Q: What is the target, and where does the binder sit?

A: It is the bacterial E2 family protein E, or possibly one domain of it. An 88-residue minibinder lies against a helix, a neighbouring strand and the loop after that strand. Every structure and binding outcome here is computed from models, not measured.

Q: These are the sequences.

Target: MVWDEWQRYRLAADRQALLQQFPGFDFFNPFGRTFVYGVYHSNTGHPYGIRIYLPAGYPDECPTTYVTEPLPLMGYTQPIVAYGTSHEMHTWASDREGWVKVCTYRPEMWSAAISIVKIVRKAMLWVTAYECHLQDGSPISRFLMDA

Starting binder: MRLSMRIRIELKNPDREIVFEIPELKVGETRTIEADGFRIEVEYSEAKRKPSLTIAVNNQLAFAGDDFDDDYESQLSNGYTFRLYRLR

A model of the two together, with the target as the first chain:
Amino acid sequence: MVWDEWQRYRLAADRQALLQQFPGFDFFNPFGRTFVYGVYHSNTGHPYGIRIYLPAGYPDECPTTYVTEPLPLMGYTQPIVAYGTSHEMHTWASDREGWVKVCTYRPEMWSAAISIVKIVRKAMLWVTAYECHLQDGSPISRFLMDA
Amino acid sequence: MRLSMRIRIELKNPDREIVFEIPELKVGETRTIEADGFRIEVEYSEAKRKPSLTIAVNNQLAFAGDDFDDDYESQLSNGYTFRLYRLR
């Protein structure tokens, strides 16, 4: 098991809250590199795979959030990963499989008090802003507030 | 005696119902059951307050906790209902 006793207690509480608010999301790989995954169906009816990796120091360390499907995730003129690292798109540099790494919380602004449910909600908001970007090429950040 | 429990796991969809029993699961044990197209991983861990039980079905977390009523139920992404019973 990767998780200490107190972390397991926190993960159980997170899972209970997650299933209550977003029943299509759950925890996977609990005996290894644990992640939360679910498919978000946007207001336009399009499905998006959202994956949140929990670091070994969770909840003291900030999770990393990805949009894993569709792959590649296409922006207005090019794949989102090709837009580079900027606050305009609210993303970090891609570090695996070409997945878009979404900026939900900066590490220095993270605290253990923040619920996994808030991360899922922020990822869903990013997807909504992404769909607005697809309409006219506006930066994703125009439709988001910073954490 | 060291802490142990007897558990029953049921996996059910409209077409099938599959049952796994673990007659004695002791604190500190892990079990892996591969049968009928499922990989079930069980860990019953020592802890200061209460032992904790973790169960994954095909890598999805199906149960995590140190207490449950006579039964527990959740839905899995593969279309099966997971049920867990603590037996006498």

The starting binder is the reference until a variant improves on it. What does A47K/F63A do?

A: The binder's loop residue Ala47 rests against the target's Glu5, while its Phe63 has no steady contact. The variant is predicted to bind more weakly, and its placement is uncertain. Losing Phe63 might disturb the binder's own fold, but either substitution could be responsible.

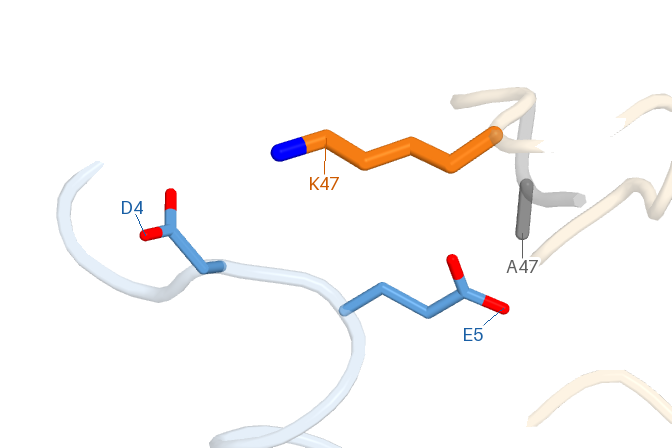
A47K near the target's Asp4 and Glu5, with the old side chain gray, the new one orange and target residues blue. Only one of the repeated predictions is pictured each time, with dashes for its possible hydrogen bonds; a bond that most other predictions lack is treated as absent in the text.

Q: What about A47S/T54D?

A: Besides Ala47, this changes Thr54, a binder strand residue lying against the target's Pro30 and Phe31. Predicted binding is far weaker, with no reliable arrangement of the complex. A carboxylate may be costly to bury against those nonpolar rings, though the serine could contribute too.

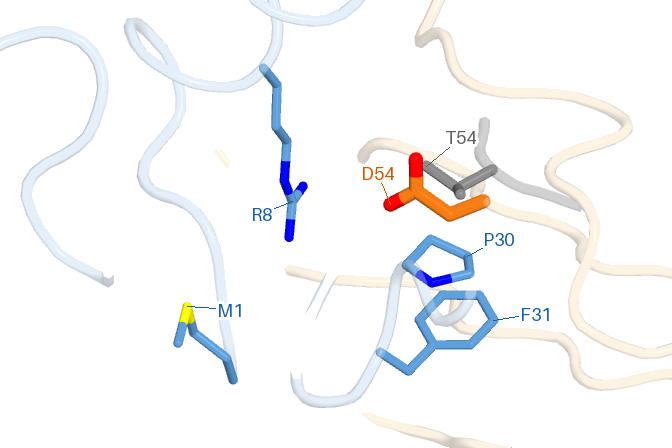
T54D with the target's Met1, Arg8, Pro30 and Phe31.

Q: How does R49V/N59V fare?

A: Both positions are in binder loops. Arg49 grazes the target's Glu5 and Tyr9, and Asn59 leans on the target's Asn29, sharing a backbone hydrogen bond with it. This variant is predicted to bind more tightly and becomes the reference.

Val49 still only grazes, and Val59 keeps the backbone bond. Elsewhere, the binder's Glu46 gains a backbone hydrogen bond to the target's Arg8, and its Ala64 meets the target's Ala12. The binder may be seated better, though neither valine can be credited alone.

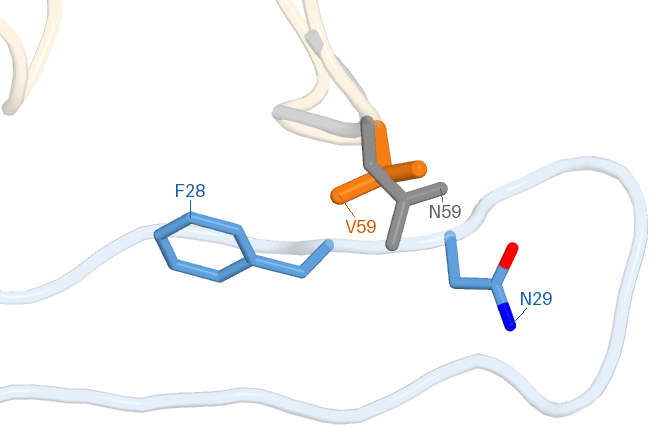
N59V beside the target's Phe28 and Asn29.

Q: And T54V?

A: It swaps a hydroxyl for a methyl on the threonine touching the target's Pro30 and Phe31. The prediction is weaker binding. Valine touches both rings, but the binder's Ala64 loses the target's Ala12. Matching threonine's shape seems insufficient, so the hydroxyl may matter in a way the contacts don't reveal.

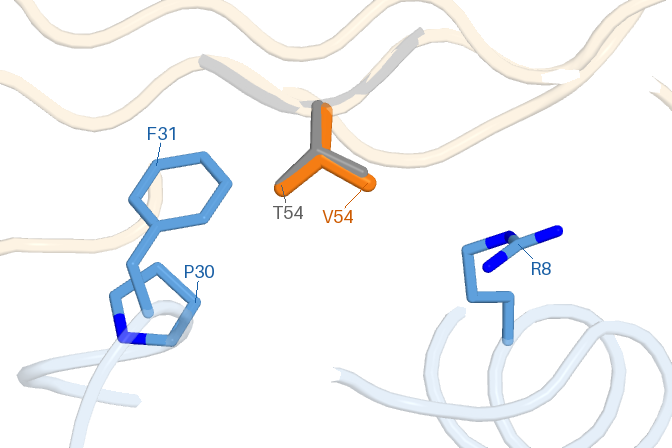
T54V with the target's Arg8, Pro30 and Phe31.

Q: What happens with E43T/S74I?

A: On the binder's strands, Glu43 lies against the target's Phe31 and Ser74 just brushes the target's Arg15. The variant is expected to bind far more weakly and has no dependable position on the target. Threonine may be too short to cover the ring, or isoleucine may crowd its surroundings.

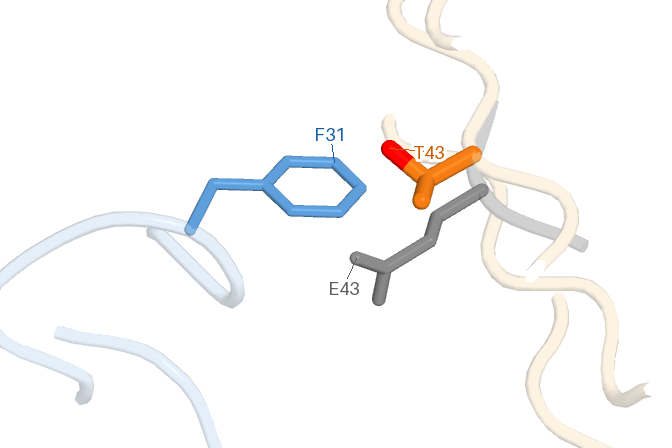
E43T beside the target's Phe31.

Q: What does A64I change?

A: It enlarges the binder strand residue that touches Ala12 on the target's helix. Binding is predicted to be far tighter, and this variant becomes the reference. Ile64 reaches the target's Arg8 and Leu11 as well as Ala12. The branched hydrocarbon probably fills space that alanine leaves open, burying nonpolar helix surface that includes the arginine's stalk.

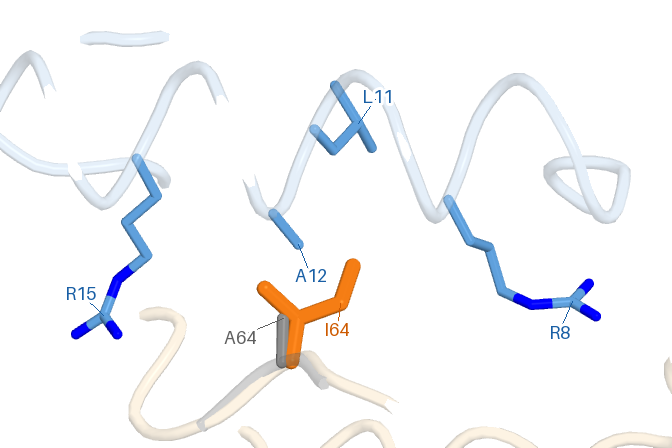
A64I with the target's Arg8, Leu11, Ala12 and Arg15.

Q: How about K48G/L61F?

A: The binder's Lys48 touches the target's Glu5 and makes a backbone hydrogen bond to it. Its Leu61 nestles among the target's Arg15, Phe27 and Pro30, with backbone hydrogen bonds to the first two. This pair is predicted to bind more weakly.

Phe61 keeps those contacts and adds the target's Phe28 and Thr34, but Gly48 scarcely reaches Glu5. The binder's Val49 gains a backbone bond to Glu5, while its Glu46 loses Arg8 and its Ala56 loses Phe31. Glycine may loosen the loop, or the larger ring may shift the binder.

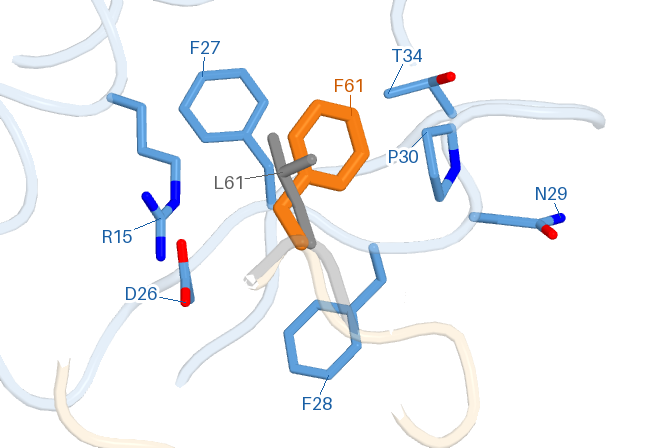
L61F among the target's Arg15, Asp26, Phe27, Phe28, Asn29, Pro30 and Thr34.

Q: What comes of S52E/T54K?

A: These share a binder strand, where Ser52 hydrogen-bonds to the target's Arg8 and Thr54 meets the target's Pro30 and Phe31. Weaker binding is predicted.

Glu52 forms a salt bridge with Arg8, and Lys54 keeps both rings while bonding to Pro30's backbone. However, the binder's Ile64 loses the target's Leu11, and its Asp66 loses the packing and hydrogen bond it has with the target's Tyr9 in the reference. The longer side chains may prop the binder away from the helix.

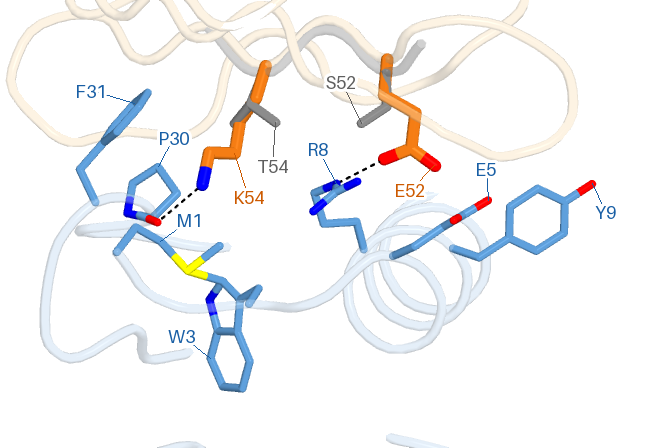
S52E/T54K with the target's Met1, Trp3, Glu5, Arg8, Tyr9, Pro30 and Phe31.

Q: And T54E by itself?

A: This replaces the same threonine against the target's Pro30 and Phe31, and the variant is predicted to bind far more weakly. Glu54 touches Phe31 and the target's Arg8, but forms no salt bridge and leaves Pro30. Again the binder's Ile64 and Asp66 lose the target's Leu11 and Tyr9, respectively. Considering all the replacements here, the spot seems to suit a compact, uncharged, partly polar residue.

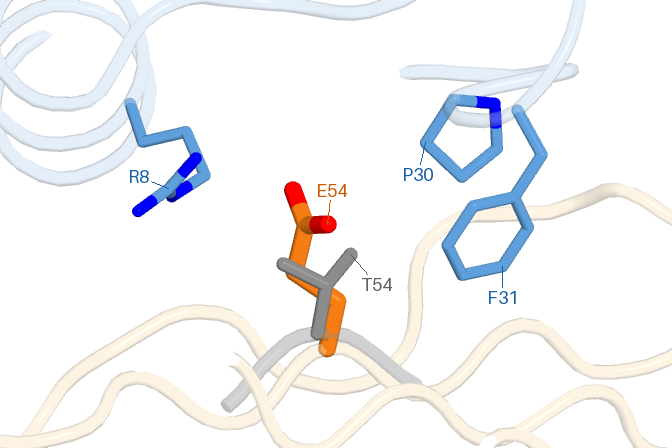
T54E with the target's Arg8, Pro30 and Phe31.

Q: What is the effect of K48P/L61G?

A: In the reference, the binder's Lys48 holds the target's Glu5 through a backbone bond, and its Leu61 sits among the target's Arg15, Phe27 and Pro30. The models predict far weaker binding and settle on no convincing complex. Proline restricts the loop and lacks a backbone NH, while glycine removes leucine's packing and favors strands poorly. Either could explain it.

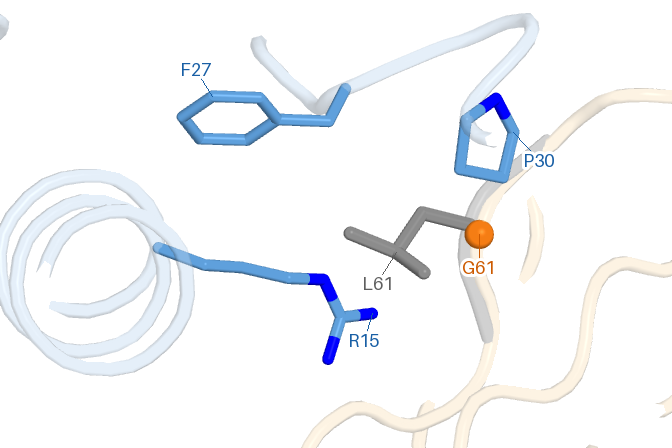
L61G, laid onto the reference's pose, with the target's Arg15, Phe27 and Pro30.

Q: How does T30K/K50R compare?

A: The binder's Thr30, on a strand, has no consistent contact, and its loop residue Lys50 skims the target's Tyr9. The variant is predicted to bind more tightly, so it takes over as the reference.

Lys30 reaches the target's Phe31, and Arg50 makes a backbone hydrogen bond with Tyr9. The binder's Ser45 now packs against the target's Arg8, and its Val49 touches and bonds to the target's Glu5. Meanwhile its Lys48 stops packing on Glu5 and its Asp66 loses the bond to Tyr9. Fuller cover of Phe31 and a resettled loop may both help.

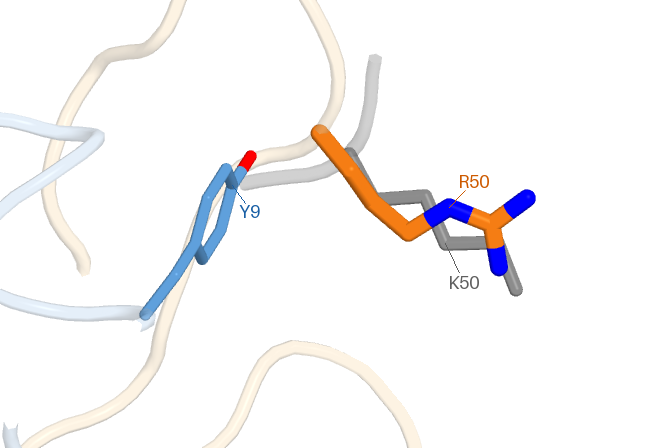
K50R beside the target's Tyr9.

Q: What about E41L/S52T?

A: The binder's Glu41 flanks the target's Phe31, and its Ser52 bonds to the target's Arg8. Computed binding is far weaker, and the binder's position becomes unclear. Leucine looks compatible with an aromatic ring and threonine keeps a hydroxyl, so the cause is not obvious. Added branching may crowd either site.

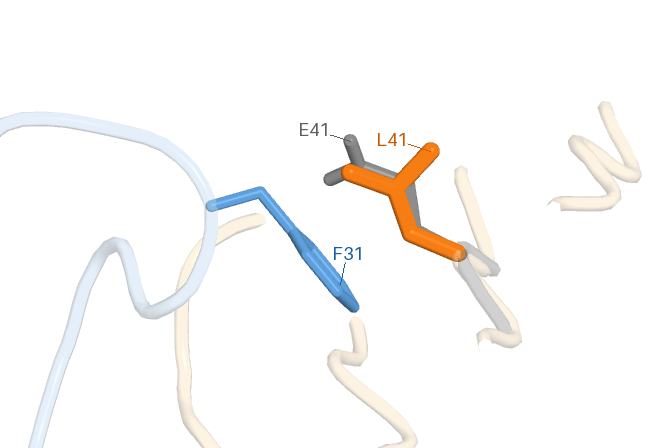
E41L, laid onto the reference's pose, beside the target's Phe31.

Q: And K48H/Q60F?

A: The binder's Lys48 has its backbone bond to the target's Glu5. Its Gln60 hydrogen-bonds to Asp26 and lies against Phe28, both on the target's strand. This variant is predicted to bind far more weakly, without a trustworthy pose. Phenylalanine cannot replace glutamine's hydrogen bond to the aspartate, a plausible cost, although histidine may also upset the loop.

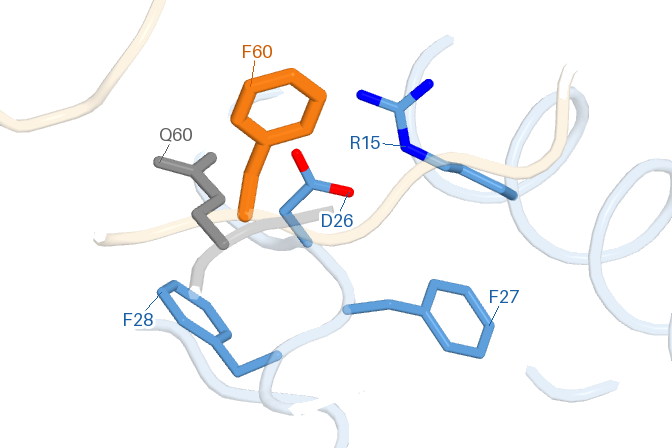
Q60F, laid onto the reference's pose, with the target's Arg15, Asp26, Phe27 and Phe28.

Q: What does S52D do alone?

A: It puts a carboxylate in place of the hydroxyl that bonds to the target's Arg8. Binding is expected to be far weaker, and no clear docking emerges. Opposite charge is evidently not enough. Aspartate may be too short to pair with the arginine as glutamate does, yet too bulky or costly to bury in serine's place.

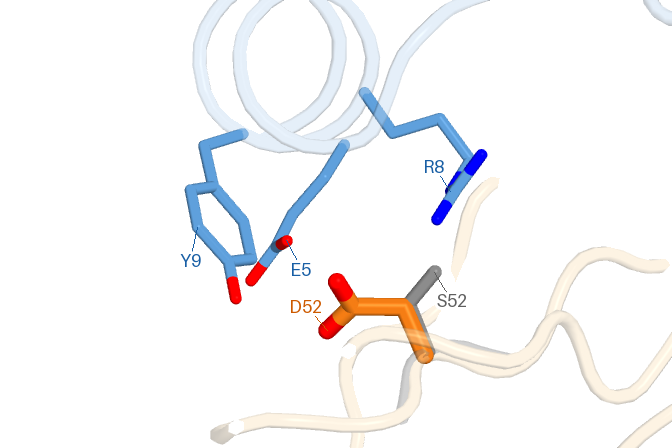
S52D, laid onto the reference's pose, with the target's Glu5, Arg8 and Tyr9.

Q: How does E41R/E46L turn out?

A: The binder's Glu41 borders the target's Phe31, and its loop residue Glu46 makes a backbone bond to the target's Arg8. The pair is predicted to bind far more weakly.

Arg41 still touches Phe31, but Leu46 hardly meets Arg8. The binder also loses Lys30's contact with Phe31, Ser45's packing on Arg8 and Val49's bond to the target's Glu5. Arginine may repel Lys30, and leucine may reshape the loop.

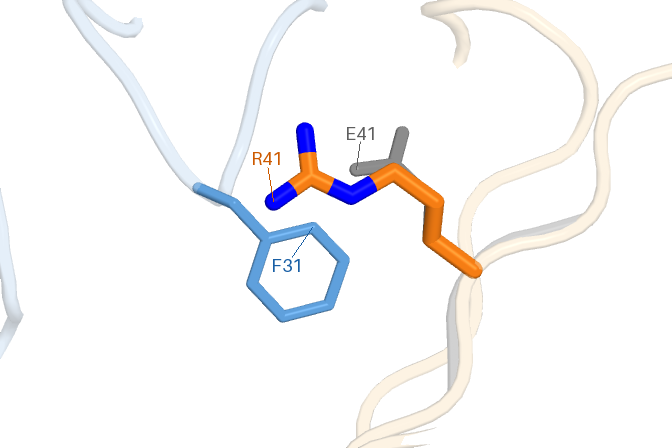
E41R beside the target's Phe31.

Q: And K30M/A47N?

A: The binder's Lys30 touches the target's Phe31, and its Ala47 the target's Glu5. Predicted binding is about the same, so the reference stays.

Met30 keeps Phe31, suggesting that a long side chain serves there with or without charge. Asn47 keeps Glu5 and bonds to the target's Arg8, and the binder's Asp66 regains its bond to the target's Tyr9. Its Val49 loses Glu5 and its Ser45 stops packing on Arg8, so gains and losses may cancel.

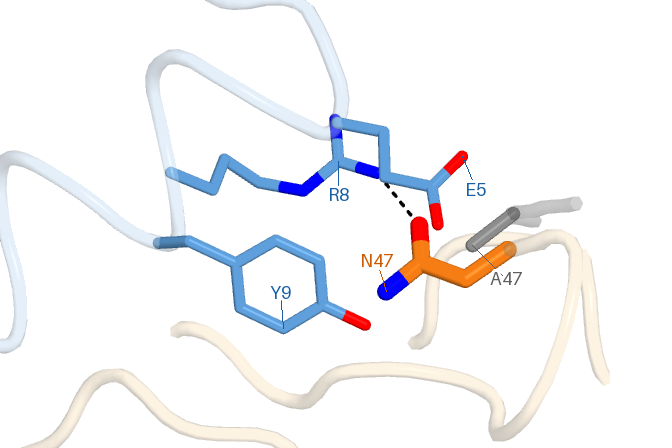
A47N with the target's Glu5, Arg8 and Tyr9.

Q: Which design is best overall?

A: The one carrying T30K/R49V/K50R/N59V/A64I. It is predicted to bind far more tightly than the starting binder, with a confidently modelled interface.

Its sequence: MRLSMRIRIELKNPDREIVFEIPELKVGEKRTIEADGFRIEVEYSEAKVRPSLTIAVNVQLAFIGDDFDDDYESQLSNGYTFRLYRLR

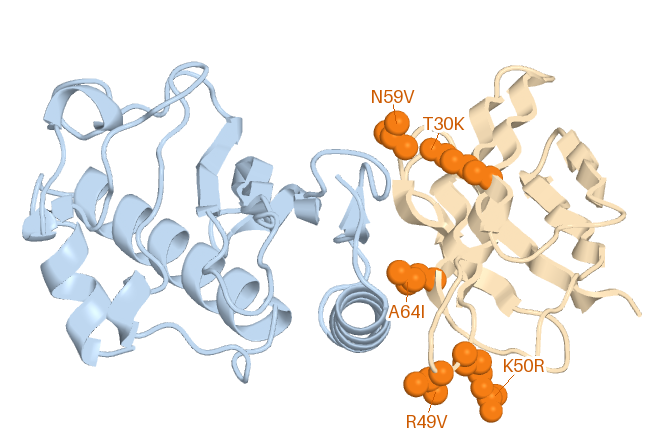
The final complex, with the target pale blue, the binder pale orange and side chains that differ from the start as orange spheres.

Q: What does this target want from a binder?

A: The predictions favor a branched hydrophobic side chain at binder position 64, against the target's Arg8, Leu11 and Ala12. That is the only gain traced to a single substitution. They also favor serine at 52, bonding to the target's Arg8, and threonine at 54, against its Pro30 and Phe31. The binder's Lys30, Glu41, Glu43 and Ala56 complete the cover of Phe31.

Along the target's strand and the loop beyond, the favored design uses backbone bonds from Val59 and Leu61, leucine's packing, and Gln60's hydrogen bond to the target's Asp26. The binder's Leu61, Ala62 and Tyr72 bond to the target's Arg15, and its loop from 46 to 50 makes backbone bonds with the target's Glu5, Arg8 and Tyr9.

The predictions argue against acidic residues at 52 or 54, despite the nearby arginine, and against valine at 54. Changes at 41, 43, 48, 60 and 61 also look risky, though that evidence comes only from paired substitutions. A new contact seems worthwhile only when the rest of the interface stays well seated.